Mutating a minibinder against a polyketide cyclase

The target is a polyketide cyclase from Actinomycetes.

Target sequence: MHATATATVAAPASRVWEVLSDYEGMSSWAPGLKITVVRPGAPEPNGVGAQRRIQAVPGMAPLVEEITVFDPDHRLSYRGVSGIPFRNYVGDVVLAPAGSGTQVSYTVSADNRLPGVASVLANVLLFGLKRAVKKAG

Starting binder sequence: VSEKKSERRSFLLAQAIYNYIVAAALVEKNTSDKESILKLLDEAEETLDKAIELLKDDDDDDDDREFASFLSRNFRSFIKSLREKVAA

Backbone model:
């Protein structure tokens, strides 16, 4: 399964990146969502090799993701490590300047065959990011 | 927007997604318990519809309107389509 959601965010890419790369701050734009960096990356603490623990759904075990691409203002990618009910789960977020704003492409992929799941996840995650950027501004 | 309404909306949406994913996984595994799958899909649609109503009540924001449209047209359609396959 593979899906990409695309939207334009009314903020510069550097602003979108600040929100996107502040994993522990995400609780401010998704109440009930708790994210903790359980292993820092290198050389950047939130960069490649960082692992973030996410508690998104009550009653569900926490899931852990590892950052695999950390390109400030341009791209963040991550993979599922544990607690994710998908095989080879990947999230990929690409930022491109679009006038005074930013075009965001949020791609979700996995080896599972679950109709519509990748599309729902990509769109929900992109919407969450858009709201977080607005709330932070 | 009240923080309480935003929190409730996020929780309802997460519940709808979780119930749909579990139902879809049970269908992928070809489980024989159709009644449990149909219950998960009914609950997913009910909680999704509540989340959509909170989006419409919250603000007349183009982003909220566009997202509510995606939920109504695409996500609800995925739930209904899977329900039809299971009930057949």
């Amino acid at each position: 399964m593979h899906a990409t959601a695309t939207a334009t965010v009314a903020a510069p890419a550097s602003r979108v990146w600040e929100v996107l790369s502040d994993y522990e701050g995400m609780s401010s734009w998704a109440p009930g969502l708790k994210i903790t960096v359980v292993r820092p990356g290198a050389p950047e603490p939130n960069g490649v090799g960082a692992q973030r623990r996410i508690q998104a759904v009550p009653g569900m075990a926490p899931l852990v993701e590892e950052i695999t691409v950390f390109d400030p203002d341009h791209r963040l990618s991550y993979r599922g490590v544990s607690g994710i009910p998908f095989r080879n789960y990947v999230g990929d977020v690409v930022l491109a300047p679009a006038g005074s704003g930013t075009q965001v492409s949020y791609t979700v992929s996995a080896d599972n065959r679950l109709p519509g799941v990748a599309s729902v996840l990509a769109n929900v995650l992109l919407f969450g990011l858009k709201r977080a950027v607005k709330k932070a501004g | 927007v009240s923080e309480k309404k935003s929190e409730r909306r996020s929780f309802l949406l997460a519940q709808a997604i979780y119930n749909y994913i579990v139902a879809a996984a049970l269908v992928e595994k070809n489980t024989s318990d159709k009644e449990s799958i149909l219950k998960l899909l009914d609950e997913a649609e009910e909680t999704l519809d509540k989340a959509i109503e909170l989006l419409k009540d919250d603000d007349d924001d183009d982003d909220d309107r566009e997202f509510a449209s995606f939920l109504s047209r695409n996500f609800r359609s995925f739930i209904k389509s899977l329900r039809e396959k299971v009930a057949a």

Nothing here comes from an experiment; every structure and outcome is a prediction.

The first candidate makes three mutations in the starting binder, the initial baseline: p.Ile21Asn, p.Glu28Pro and p.Phe70Gln. On helix 1, Ile21 rests against target Phe86 and Val117, while Glu28 touches target Leu114 and hydrogen-bonds to the Arg113 backbone. Phe70, on helix 3, covers target Val120 and Asn123. Predicted affinity falls sharply. The candidate cannot be placed reliably on the target, so its contacts are unknown. Making two hydrophobic contact residues polar is a plausible cause, though no single mutation can be blamed.

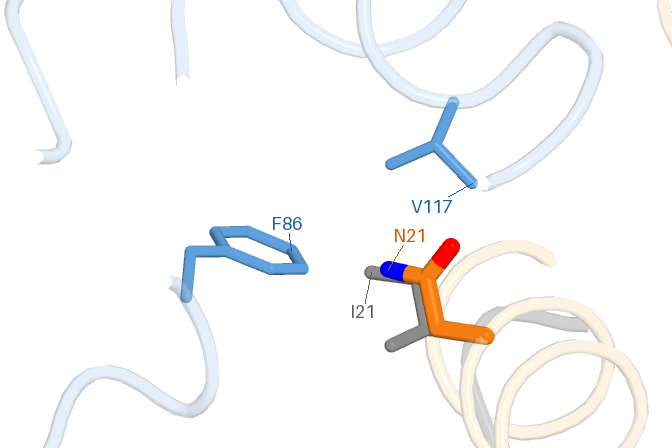
The p.Ile21Asn mutation is overlaid on the baseline pose, with the old side chain gray, the new one orange, and target Phe86 and Val117 blue. Here and below, any dashes link polar atoms that lie close in one sampled model; the description keeps to bonds found in a majority of the models.

Next come p.Ser6Gly, p.Ser10Thr, p.Ala25Val and p.Glu28Gln, all on helix 1. Both serines graze target Pro31, and Ala25 just reaches target Leu114, which binder Glu28 also contacts. Predicted affinity is essentially unchanged, so the baseline stays. Thr10 meets target Ala30 and hydrogen-bonds to the Pro31 backbone, Val25 leans on target Leu114, and Gln28 keeps the bond to target Arg113. Extra contacts evidently need not improve a design.

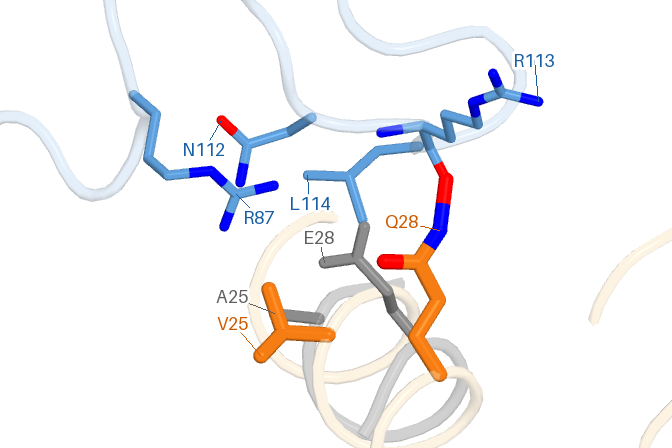
Mutations p.Glu28Gln and p.Ala25Val appear with target Arg87, Asn112, Arg113 and Leu114.

The third candidate combines p.Glu7Arg, p.Ser10Asp, p.Asp61Asn and p.Phe78Asp. Glu7 and Ser10 lie by target Pro31, the loop residue Asp61 pairs with target Lys134, and Phe78 on helix 3 covers target Gly116, Ser119 and Val120. The set is expected neither to help nor to hurt. Asp10 gains a salt bridge to target Arg131 as binder Asp64 loses one, while Asn61 and Asp78 keep only faint contact. Either the ring at 78 contributes little or its loss is offset.

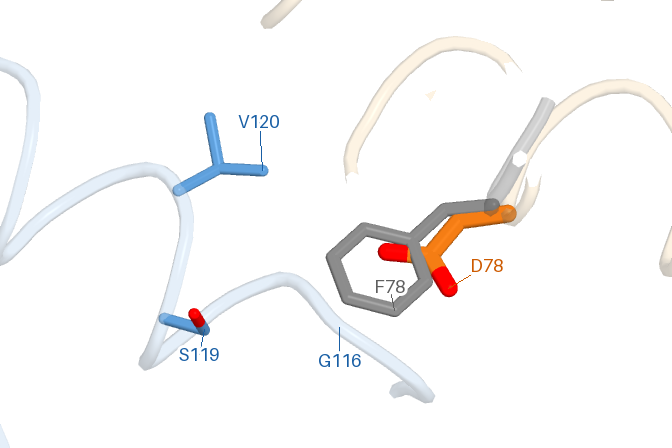
The p.Phe78Asp site is shown beside target Gly116, Ser119 and Val120.

The fourth candidate carries p.Ser6Glu, p.Ala24Ser, p.Asp49Ser and p.Phe70Trp. Ser6 skims target Pro31 and Arg131, Ala24 touches target Leu114, Asp49 on helix 2 has no stable partner, and Phe70 lies on target Val120 and Asn123. It is superior by the score and becomes the baseline. Glu6 forms salt bridges with target Arg131 and Lys135. Trp70 extends the old contacts to target Ser119 and hydrogen-bonds to Asn123, while contacts at binder positions 24 and 49 are unchanged. An acid facing basic residues and a broader ring able to donate a hydrogen bond are both reasonable explanations.

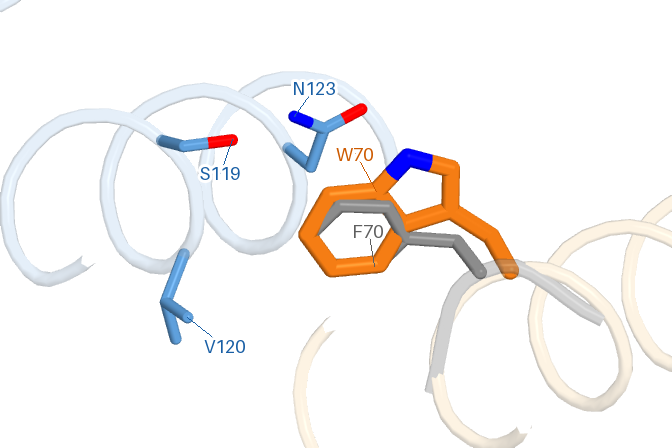
Target Ser119, Val120 and Asn123 are drawn around p.Phe70Trp.

Three aromatic residues change in p.Phe11Tyr, p.Tyr18Ala and p.Phe67Tyr. On helix 1, Phe11 contacts target Val57 and Tyr18 contacts target Met60; on helix 3, Phe67 sits against target Val124 and Phe127. Predicted affinity falls. All three replacements keep those partners, and Tyr11 adds target Pro58, but binder Leu55 loses target Phe127. The cost may come from putting a hydroxyl against a hydrophobic patch at 67, or from shrinking the side chain at 18.

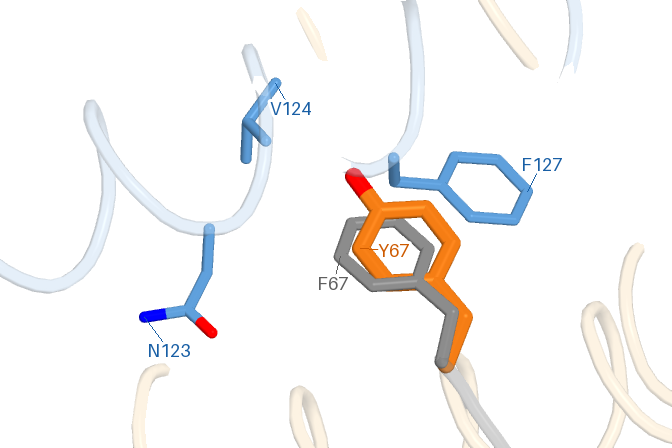
The view shows p.Phe67Tyr with target Asn123, Val124 and Phe127.

The sixth candidate has p.Glu7Asp, p.Ala25Leu and p.Asp63Trp. Glu7 touches target Pro31, Ala25 grazes target Leu114, and Asp63 on helix 3 pairs with target Lys130 and Lys134. By the score, it is level with the baseline. Asp7 keeps its partner, Leu25 reaches target Pro85 and Leu114, and Trp63 lies along target Lys130 without the salt bridges. Added packing and lost charge pairing may cancel.

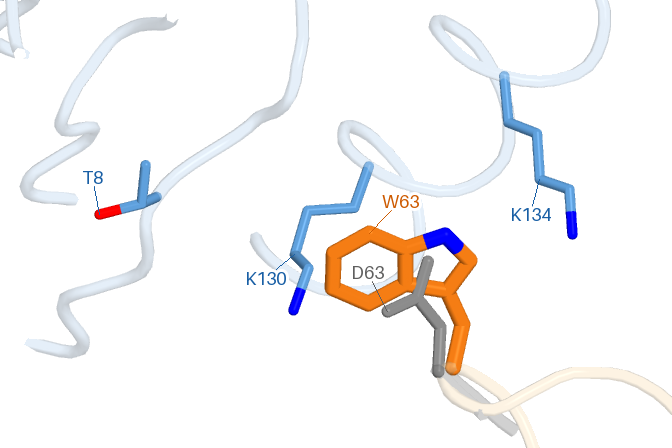
Mutation p.Asp63Trp is shown with target Thr8, Lys130 and Lys134.

In the seventh, p.Ala25Leu accompanies p.Lys29Glu and p.Phe67Met. Ala25 hardly reaches target Leu114, Lys29 on helix 1 has no lasting contact, and Phe67 meets target Val124 and Phe127. Predicted affinity rises, and all three mutations enter the baseline. Leu25 again fits against target Pro85 and Leu114, binder Glu28 gains a salt bridge to target Arg87, and Met67 retains only target Phe127. Glu29 stays unpaired. The leucine may pay off now that binder Asp63 is intact, or flexible methionine may fit better than a ring.

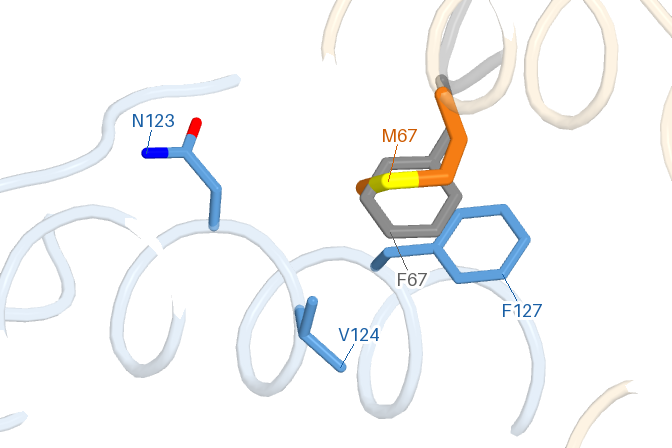
Target Asn123, Val124 and Phe127 frame p.Phe67Met.

The next mutations are p.Glu3Ile, p.Glu28Pro and p.Leu55Phe. Glu3 brushes target Pro31, Glu28 engages target Arg87, Asn112, Arg113 and Leu114, and Leu55 on helix 2 touches target Phe127. Predicted affinity holds about steady. Ile3 and Phe55 keep the old contacts, whereas Pro28 gives up the whole network. Those polar bonds may be worth little because water competes for them. This also suggests that the first candidate suffered mainly at binder position 21 or 70.

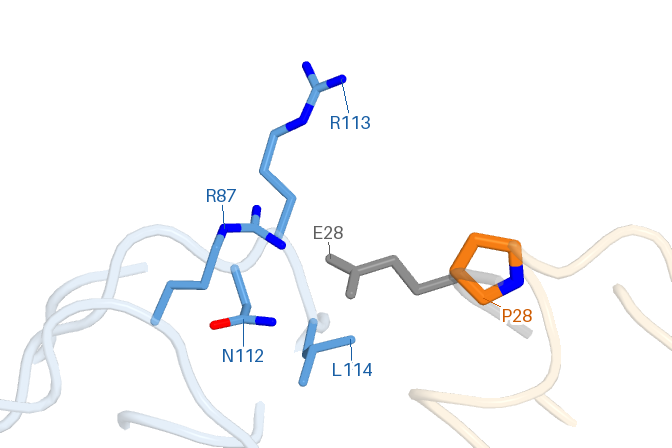
The p.Glu28Pro site appears with target Arg87, Asn112, Arg113 and Leu114.

The ninth candidate alters helix 1 with p.Glu7Asp, p.Arg9Met and p.Tyr20Phe. Glu7 lies on target Pro31 and Gly32, and Arg9 is near the similarly charged target Arg131. Tyr20 touches target Val117 and hydrogen-bonds to the Pro115 backbone. No clear change in affinity is predicted. Asp7 retains target Pro31, Met9 removes the like-charge pairing, and Phe20 keeps target Val117 without the hydrogen bond. These effects are probably small or mutually offsetting.

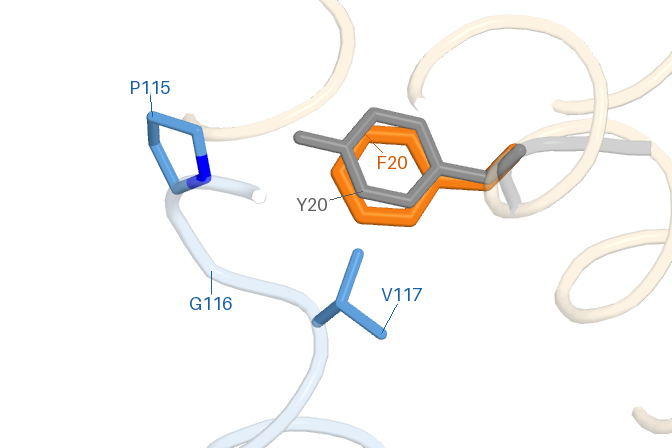
Mutation p.Tyr20Phe is drawn beside target Pro115, Gly116 and Val117.

The tenth brings p.Glu6Asp, p.Ile17Leu and p.Glu66Thr. Glu6 pairs with target Arg131 and Lys135, Ile17 on helix 1 sits on target Val120 and Val124, and Glu66 on helix 3 grazes target Lys130. Together they are expected to hurt. Asp6 keeps both salt bridges, Leu17 trades target Val124 for Leu121, and Thr66 has no stable contact. Leucine's different branching may fit poorly, or threonine, a weaker helix former than glutamate, may unsettle helix 3.

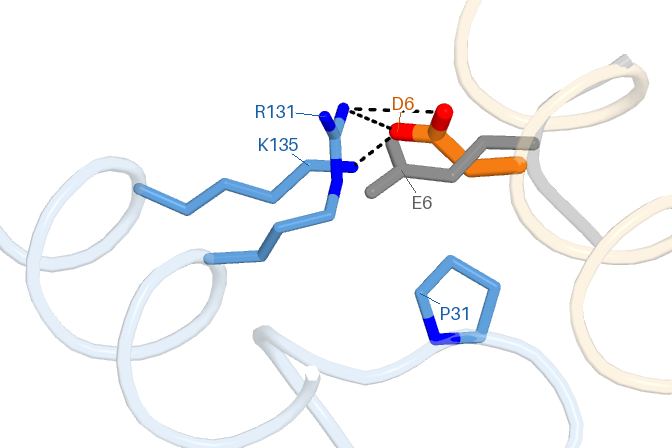
The close-up shows p.Glu6Asp with target Pro31, Arg131 and Lys135.

Another candidate joins p.Glu3Pro, p.Glu7Asn and p.Leu55Asp. Both glutamates lie near target Pro31, and Leu55 contacts target Phe127. It roughly ties with the baseline by the score. Asn7 still touches target Pro31, while Pro3 and Asp55 have no persistent partners. The contacts of binder Glu3 and Leu55 therefore look dispensable.

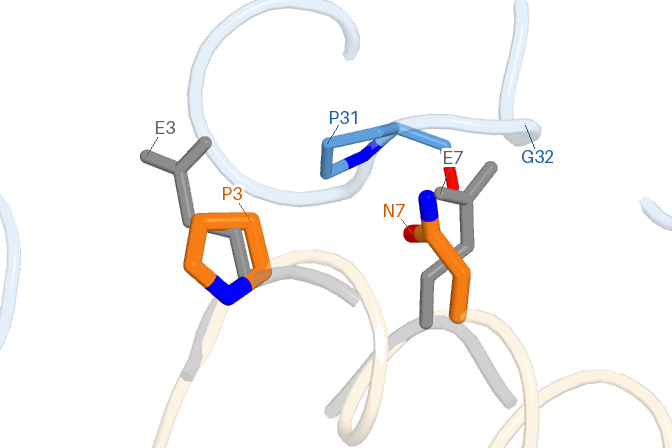
Mutations p.Glu7Asn and p.Glu3Pro appear with target Pro31 and Gly32.

The twelfth candidate contains p.Thr47Ser, p.Lys56Arg, p.Met67Phe and p.Trp70Glu. Thr47 and Lys56, on helix 2, make no stable target contact. Met67 touches target Phe127, and Trp70 spans target Ser119, Val120 and Asn123. This combination is inferior by the score. The helix 2 replacements remain uninvolved and Phe67 regains target Val124, but Glu70 only skims target Asn123. Losing the aromatic cover over target Val120 is the likeliest cause, although the reversal at binder position 67 may contribute.

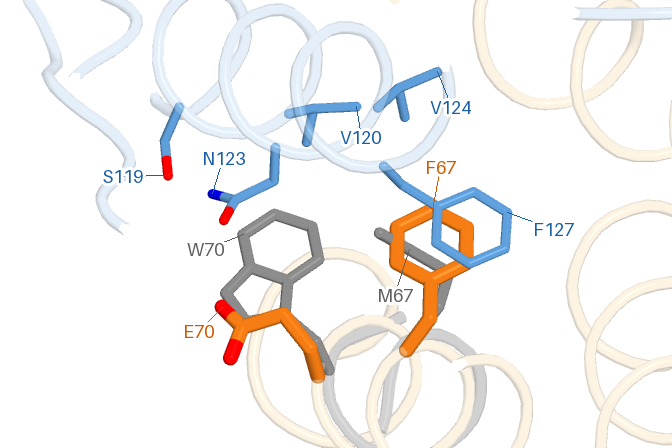
Target Ser119, Val120, Asn123, Val124 and Phe127 are shown with p.Met67Phe and p.Trp70Glu.

Then come p.Glu7Tyr, p.Leu55Ala, p.Glu66Ser and p.Phe78Leu. Glu7 meets target Pro31 and Gly32, Leu55 meets target Phe127, Glu66 brushes target Lys130, and Phe78 covers target Gly116 and Val120. Predicted affinity falls. Tyr7 keeps its partners, Ala55 loses contact, Ser66 grazes target Phe127, and Leu78 holds only target Gly116. Since aspartate is tolerated at 55 and at 78 in earlier candidates, neither packing loss readily explains this alone. They may add up, or serine may weaken helix 3.

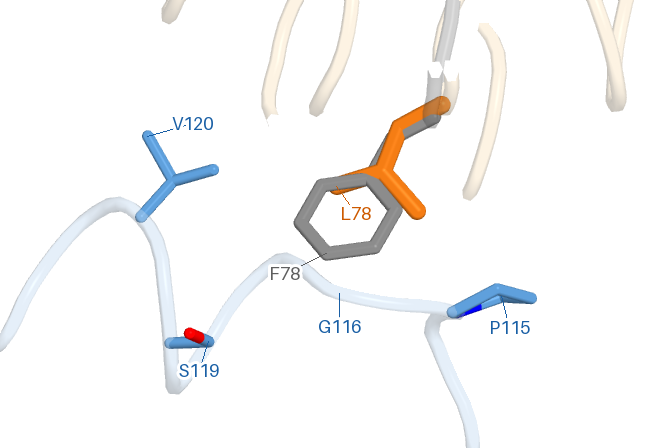
The p.Phe78Leu site is drawn with target Pro115, Gly116, Ser119 and Val120.

The fourteenth candidate makes p.Leu13Val, p.Asp63Ser and p.Phe75Tyr. Leu13 on helix 1 rests on target Val124, Asp63 pairs with target Lys130 and Lys134, and Phe75 on helix 3 touches target Val120. It is far inferior by the score. Val13 scarcely reaches its partner, Ser63 loses the salt bridges, and Tyr75 stays on target Val120. The sixth candidate loses the same bridges without a net penalty, which points toward the shorter side chain at 13 or a poorly accommodated hydroxyl at 75.

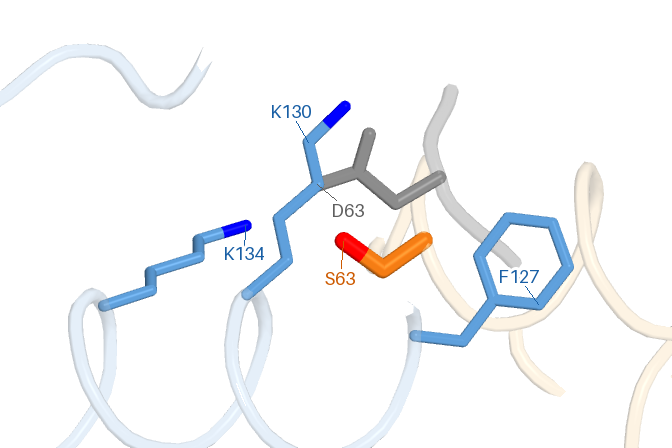
Mutation p.Asp63Ser appears beside target Phe127, Lys130 and Lys134.

Helix 1 changes again with p.Glu7Leu, p.Leu13Met, p.Ile17Ala and p.Glu28Tyr. Glu7 touches target Pro31 and Gly32, Leu13 and Ile17 share target Val124, Ile17 also meets target Val120, and Glu28 holds its network around target Arg113. Predicted affinity hardly moves. Leu7 contacts target Ala30 and Pro31, Met13 shifts to target Phe127, Ala17 nearly loses contact, and Tyr28 lies on target Leu114 and Pro115. Binder Ile21 adds target Leu121, and binder Glu29 takes over the bridge to target Arg87. These gains may compensate for the small residue at 17.

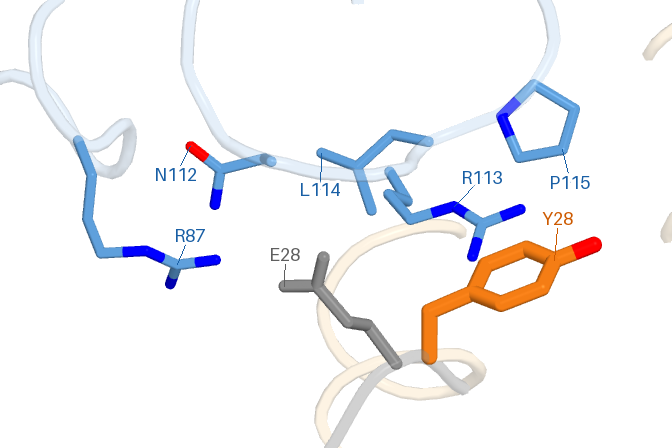
Target Arg87, Asn112, Arg113, Leu114 and Pro115 are drawn with p.Glu28Tyr.

The sixteenth candidate combines p.Glu6Asp, p.Tyr20Phe and p.Leu55Phe. Glu6 pairs with target Arg131 and Lys135, Tyr20 engages target Pro115 and Val117, and Leu55 touches target Phe127. The set is expected to help and is carried into the baseline. Asp6 keeps the bridge to target Arg131 and settles against Pro31, while Phe20 and Phe55 retain target Val117 and Phe127, respectively. Binder Ser10 now meets target Pro31, and binder Arg9 no longer crowds target Arg131. Each mutation appears earlier in a candidate that brings no gain, so the benefit may depend on their combination.

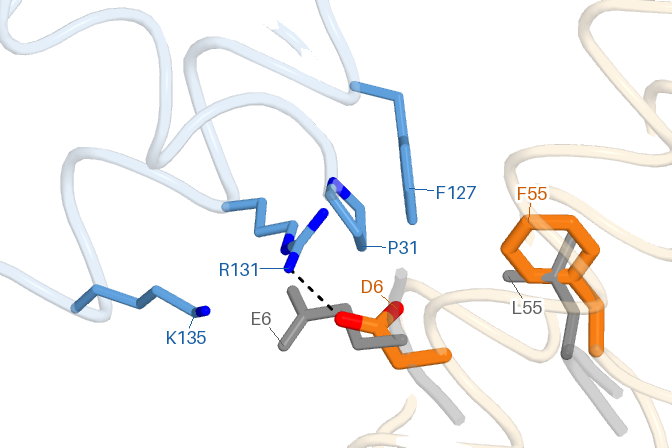
Mutations p.Glu6Asp and p.Leu55Phe are shown with target Pro31, Phe127, Arg131 and Lys135.

The seventeenth has p.Asp6Glu, p.Glu7Arg and p.Val22Glu, all on helix 1. Asp6 and Glu7 touch target Pro31, Asp6 also pairs with target Arg131, and Val22 has no stable partner. Predicted affinity stays about the same, and the baseline stands. Glu6 recovers target Lys135, Arg7 keeps target Pro31, Glu22 remains uninvolved, and binder Arg9 again approaches target Arg131. Either acid seems to serve at position 6.

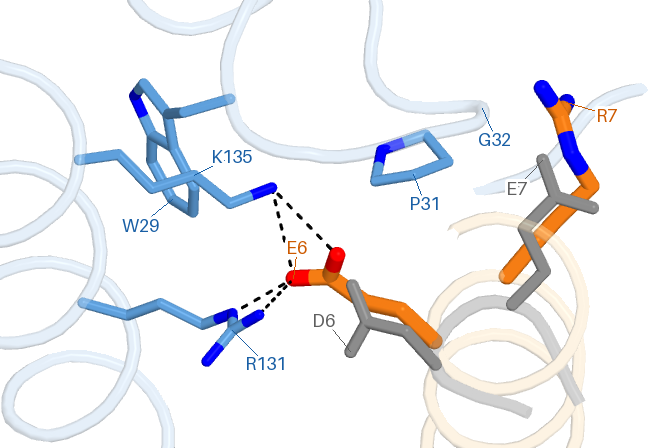
The view shows p.Asp6Glu and p.Glu7Arg with target Trp29, Pro31, Gly32, Arg131 and Lys135.

The best design is the sixteenth candidate, far superior to the start by the score and with a confidently predicted interface. Relative to the start, it carries p.Ser6Asp, p.Tyr20Phe, p.Ala24Ser, p.Ala25Leu, p.Lys29Glu, p.Asp49Ser, p.Leu55Phe, p.Phe67Met and p.Phe70Trp.

Final binder sequence: VSEKKDERRSFLLAQAIYNFIVASLLVEENTSDKESILKLLDEAEETLSKAIELFKDDDDDDDDREMASWLSRNFRSFIKSLREKVAA

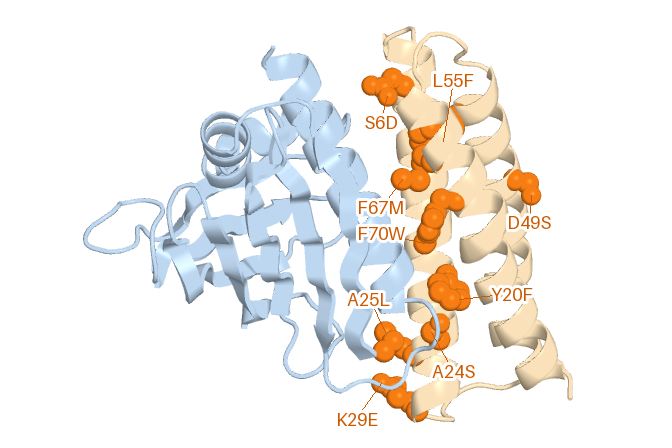
The whole final complex shows the target in pale blue and the binder in pale orange, with side chains that differ from the start as orange spheres.

The predictions favor hydrophobic cover over the target's helical surface at Val117, Val120, Val124 and Phe127. Binder Leu13, Ile17, Phe20, Ile21, Met67, Trp70 and Phe75 supply it, and Leu25 extends it to target Pro85, Phe86 and Leu114. They also favor an acid at binder position 6 facing target Arg131. Binder Asp61 and Asp63 complement nearby target lysines, though their salt bridges appear replaceable, and binder positions 3, 7, 28 and 55 accept quite different side chains.

Because mutations always come in groups here, the cautions are inferences. The predictions disfavor sets that put a polar amide at binder position 21, replace the ring at 70 with a polar side chain, shorten 13 to valine, add a hydroxyl to a ring at 67 or 75, or place serine or threonine at 66. Overall, they favor preserving well-fitted nonpolar contacts in the middle of the interface over collecting extra hydrogen bonds at its edge.